Editing a nanobody against a Heliomicrobium carrier domain

Our target was a carrier domain-containing protein from Heliomicrobium, possibly just one domain of it.

Target sequence: MQVERDRIVALIMDVLADVVEDEALPEGFPPKTDWNEQIKIFGRDGLLDSVGLVTLIVDVEQQVEEQTGRSIVLADERAMSQKQSPFQTIGTLADYVMTLF

Starting nanobody: QVQLVESGGGLVQAGGSLRLSCAASGSIFRILMMGWYRQAPGKQRELVAAIILGFMIDYADSVKGRFTISRDNAKNTVYLQMNSLKPGDTAVYYCNLLQLVGRQFPHYWGQGTQVTVSS

The site ran along the target's helical stretch from S50 to E65 and took in neighboring loops and a second helical segment around E77 and M80. Residues were numbered sequentially along each chain, without an antibody numbering scheme. Every structure and binding effect was predicted by computer, and none was measured. We compared each mutant with the reference, meaning the best design up to that point.

1. We began with I52L in the binder's CDR2, where isoleucine lay against target S50. Predicted affinity improved. Leucine kept that contact and added target V54, perhaps because branching farther from the backbone let it reach the valine. This mutant became the reference.

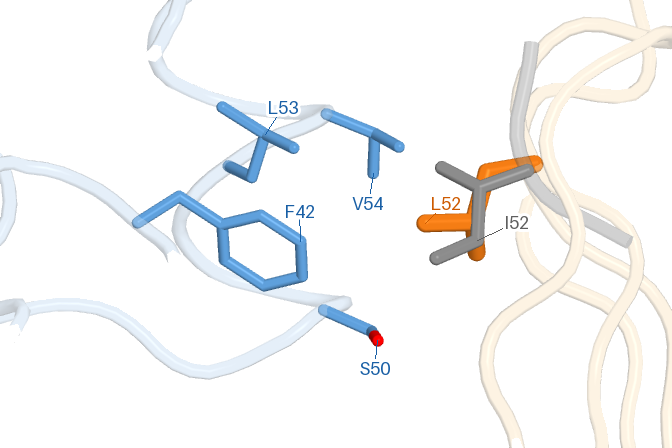
I52L beside target F42, S50, L53 and V54, with the old side chain gray, the new one orange and target residues blue. Each close-up shows one of several predicted models, with close polar atoms joined by dashes; the text goes by what most predictions agree on, which may be fewer bonds.

2. In D58S/L98H, the CDR2 aspartate had hydrogen-bonded to target S50, and the CDR3 leucine had grazed target V51 and V54. Given these edits, the binder was expected to bind far worse. No reliable pose emerged. Shortening a hydrogen-bond partner or putting a polar ring beside valines could each have been responsible.

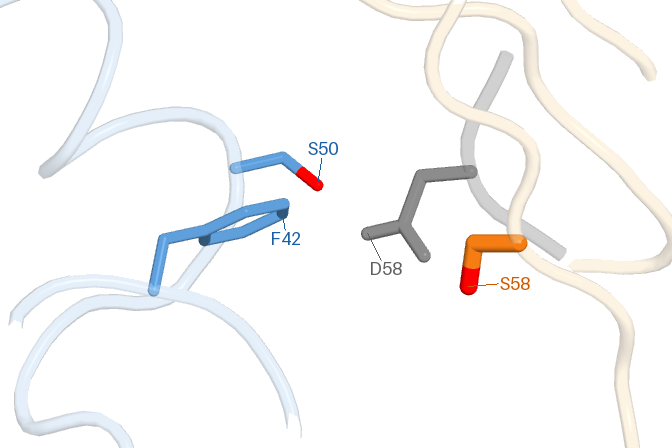
D58S near target F42 and S50.

3. G102R replaced a CDR3 glycine that only brushed target Q62. The modelled mutant looked like neither a better nor a worse binder, so the reference stayed. Arginine also just brushed Q62, while small gains and losses appeared elsewhere. The position probably lay too near the rim for its side chain to matter much.

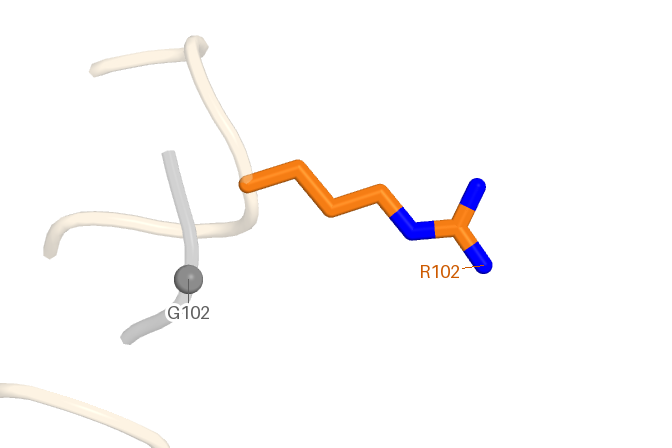
G102R, with no target residue close enough to be drawn.

4. L52N/L98R changed two binder leucines, the first resting on target S50 and V54, the second skimming target V51 and V54. Predicted affinity decreased sharply. The complex could not be placed with confidence. An amide and a positive charge plausibly made poor neighbors for the valines, though their effects could not be separated.

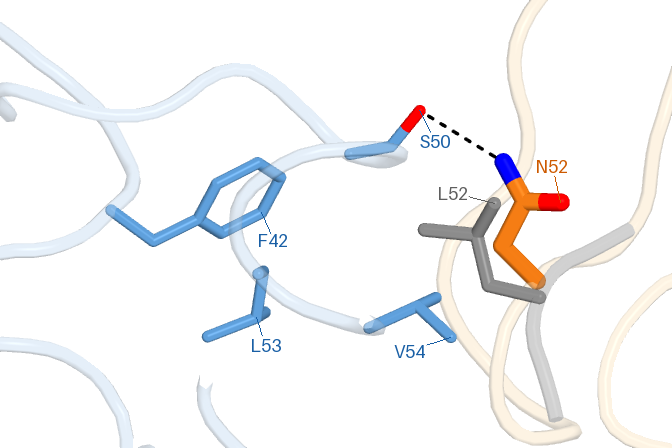
L52N near target F42, S50, L53 and V54.

5. D58Y changed only the binder aspartate that hydrogen-bonded to target S50. This mutant was predicted to perform far worse than the reference. Tyrosine made only glancing contact with S50, and binder M33 lost its contact there too. That suggested the serine needed a compact hydrogen-bond acceptor, which a bulky ring could not replace.

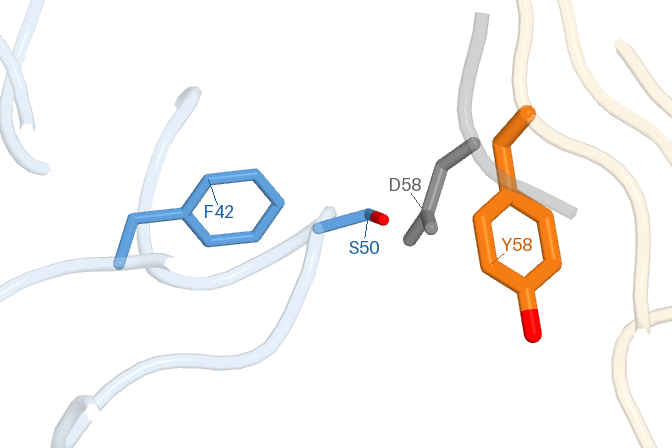
D58Y near target F42 and S50.

6. L32P/D58R altered a CDR1 leucine lying across target V54 and V58, along with the same partner of target S50. Predicted affinity worsened greatly. Proline touched only V54, and arginine rested on target F42 without the serine hydrogen bond. Losing that bond fitted the tyrosine result, but proline might also have distorted CDR1.

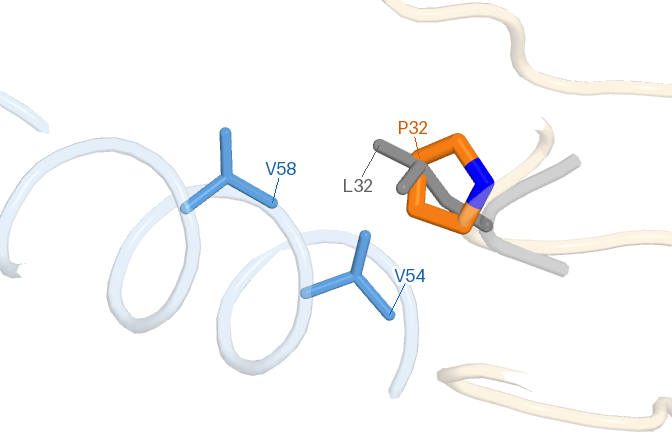
L32P beside target V54 and V58.

7. In L32W/F55Y, the binder's leucine had covered target V54 and V58, and its CDR2 phenylalanine had touched target A75, D76, E77 and M80. With both edits, binding was expected to be much weaker. The model found no dependable pose. Both side chains had grown, so crowding was one possible cause.

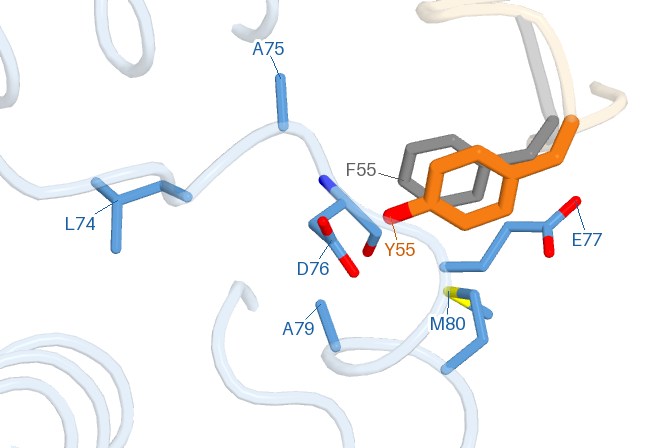
F55Y, laid onto the earlier design's pose, near target A75, D76, E77 and M80.

8. L52F/F55V changed the binder's leucine on target S50 and V54 and its phenylalanine on target A75, D76, E77 and M80. The modelled mutant looked like a far worse binder than the reference. Its placement was again uncertain. A ring might not have fitted at binder position 52, but the valine's part remained unknown.

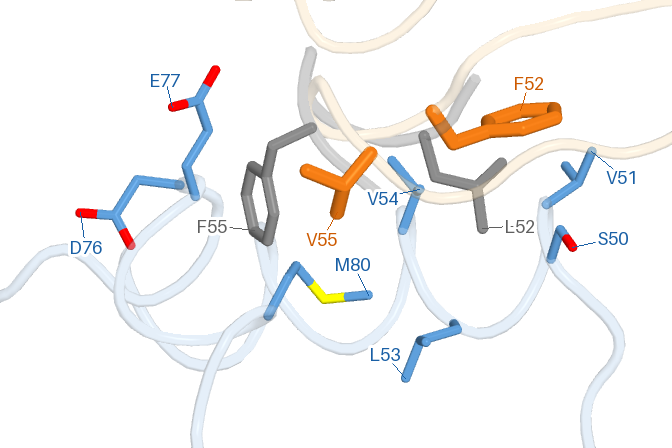
L52F/F55V near target S50, V54, D76, E77 and M80.

9. R30Y/L32V edited CDR1, where arginine formed a salt bridge with target E61 and leucine contacted target V54 and V58. Predicted affinity was maintained, and we kept the reference. Valine held only V54, while tyrosine settled on V58 without the salt bridge. The ring may have covered what the shorter side chain left bare, and the bridge seemed dispensable in this combination.

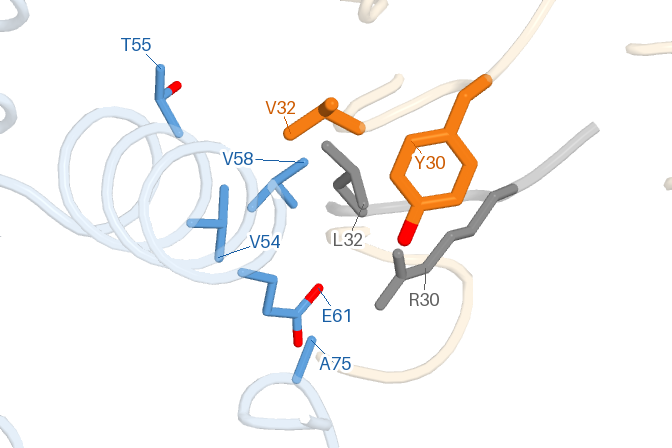
R30Y/L32V near target V54, T55, V58, E61 and A75.

10. F55A/M56L changed adjacent CDR2 residues, the phenylalanine on target A75, D76, E77 and M80 and the methionine on target M80 and F87. This mutant was predicted to perform worse than the reference. Alanine retained only M80. Leucine kept the methionine's partners and, like binder D58, picked up target F42. Those gains perhaps failed to repay the loss of the ring or of methionine's flexibility.

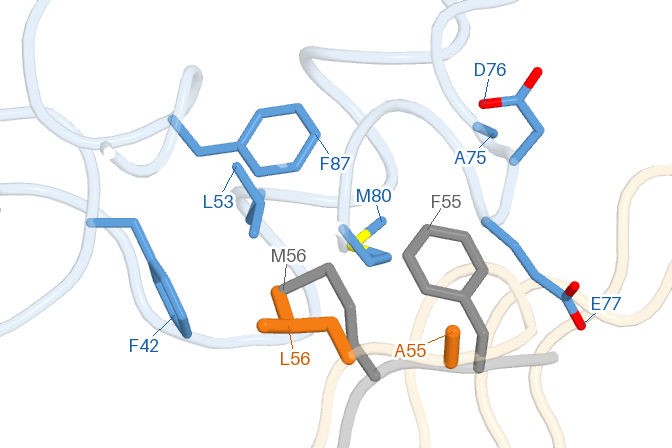
F55A/M56L near target F42, D76, E77, M80 and F87.

11. F55A/F105L changed that same binder phenylalanine and another in CDR3, which lay on target T55 and V58. Predicted affinity improved. Alanine again touched only target M80, while leucine kept T55 and V58 and added target V54. Binder L53 gained target L53 and F87, binder D58 gained target F42, and binder L32 lost target V58. Removing the rings may have let the loops settle differently, although neither edit was tested alone. Both went into the new reference.

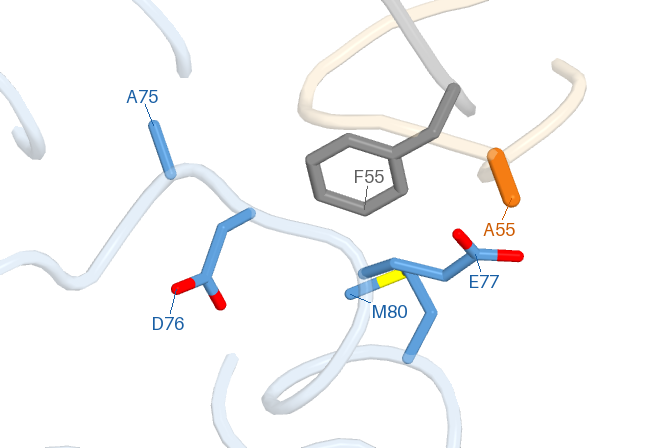
F55A near target A75, D76, E77 and M80.

12. In L53F/P106L, the CDR2 leucine had nestled among target L53, V54, I57, A75 and F87, and the CDR3 proline had no lasting target contact. With these edits, the binder was predicted to bind better. Phenylalanine kept all those partners, added target D76, and formed a backbone-to-backbone hydrogen bond with target E77. Binder framework residue R71 also gained a salt bridge to E77, while binder L105 lost target V58. The ring plausibly filled this hydrophobic patch better, but L106, though still without steady contact, could have reshaped CDR3. We carried both forward.

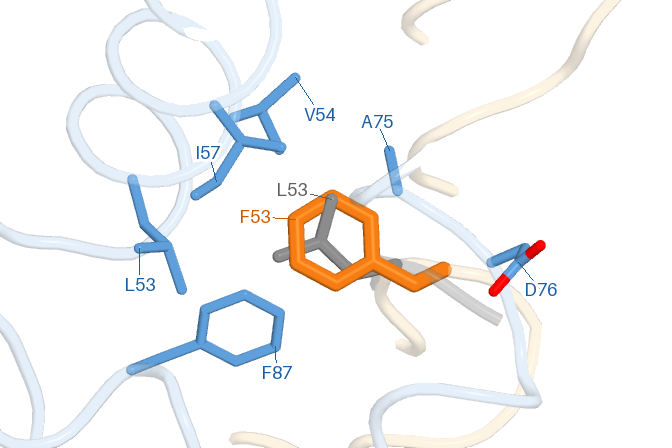
L53F among target L53, V54, I57, A75, D76 and F87.

13. G54L/L98F replaced a CDR2 glycine grazing target E77 and a CDR3 leucine now resting on target V51 and V54. The modelled mutant looked like a worse binder than the reference. The new leucine pressed against E77, and phenylalanine kept only V51. Hydrophobic bulk beside a charge, lost glycine flexibility or poorer coverage of V54 might explain it.

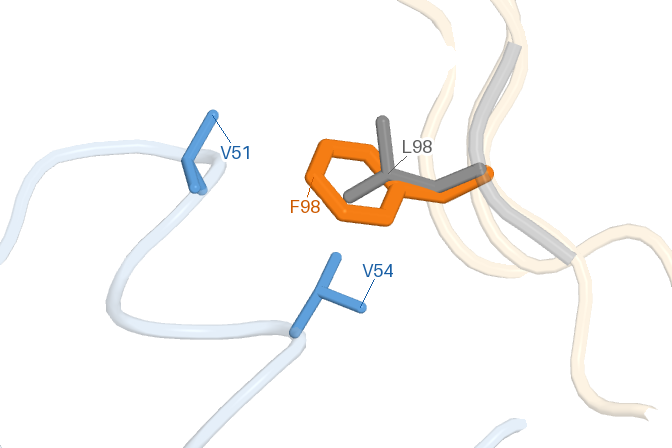
L98F beside target V51 and V54.

14. L52I/R103D changed the binder's leucine on target S50 and V54, and a CDR3 arginine that touched target Q62 and made a backbone hydrogen bond to it. Predicted affinity was maintained, so the reference stood. Isoleucine lost V54. Aspartate lost the packing on Q62 but kept the hydrogen bond, which presumably explained why reversing the charge was tolerated.

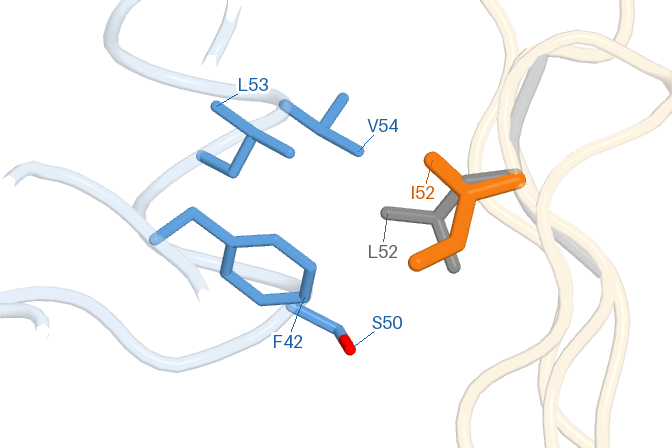
L52I near target F42, S50, L53 and V54.

15. In L52W/D58Q, the binder's leucine had contacted target S50 and V54, and its aspartate had both touched target F42 and hydrogen-bonded to S50. The mutant was predicted to perform far worse than the reference. No convincing pose was found. Tryptophan may have been too large, or the longer, neutral glutamine a poor substitute for aspartate.

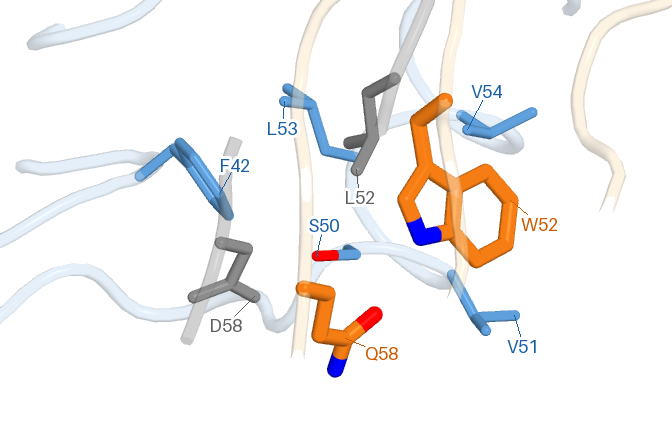
L52W/D58Q near target F42, S50, V51, L53 and V54.

16. L52I/L100I changed the binder leucine on target S50 and V54 and a CDR3 leucine on target V58. Predicted affinity held steady, and the reference was unchanged. I100 kept V58, while I52 again touched only S50. Leucine's early advantage at position 52 may have faded once other residues covered V54, though these contacts could not settle that.

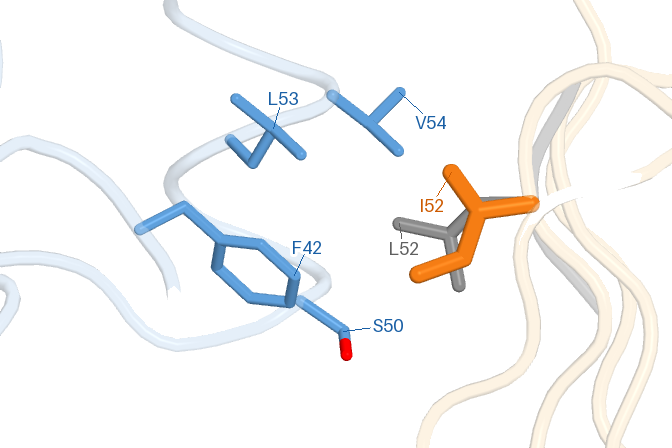
L52I beside target F42, S50, L53 and V54.

The best design was therefore mutant 12, carrying I52L/L53F/F55A/F105L/P106L. It had a confidently modelled interface and was predicted to bind far better than the starting nanobody.

Final sequence: QVQLVESGGGLVQAGGSLRLSCAASGSIFRILMMGWYRQAPGKQRELVAAILFGAMIDYADSVKGRFTISRDNAKNTVYLQMNSLKPGDTAVYYCNLLQLVGRQLLHYWGQGTQVTVSS

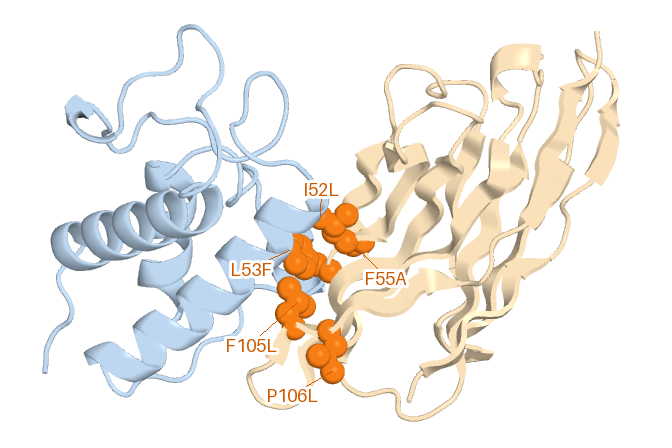
The whole final complex, with the target pale blue, the binder pale orange and side chains that differ from the start as orange spheres.

So what did this target want? The predictions favored hydrophobic cover over target V51, V54 and V58, supplied by binder L32, M33, L52, L98, L100 and L105. They favored an aromatic ring at binder 53, in the patch around target L53, I57 and F87, with M56 alongside, although that ring was never tested alone. Aspartate at binder 58, hydrogen-bonded to target S50, was the clearest preference, since every mutant replacing it was predicted to fare far worse.

Binder R30 and R71 met the acidic target residues E61 and E77. Positions 30, 102 and 103 tolerated change, and alanine could serve at 55 with suitable accompanying edits. Beyond keeping D58, the predictions favored avoiding aromatic or polar residues at binder 52 and 98, proline or tryptophan at 32, and bulk at 54, with the caution that all of these came from paired edits.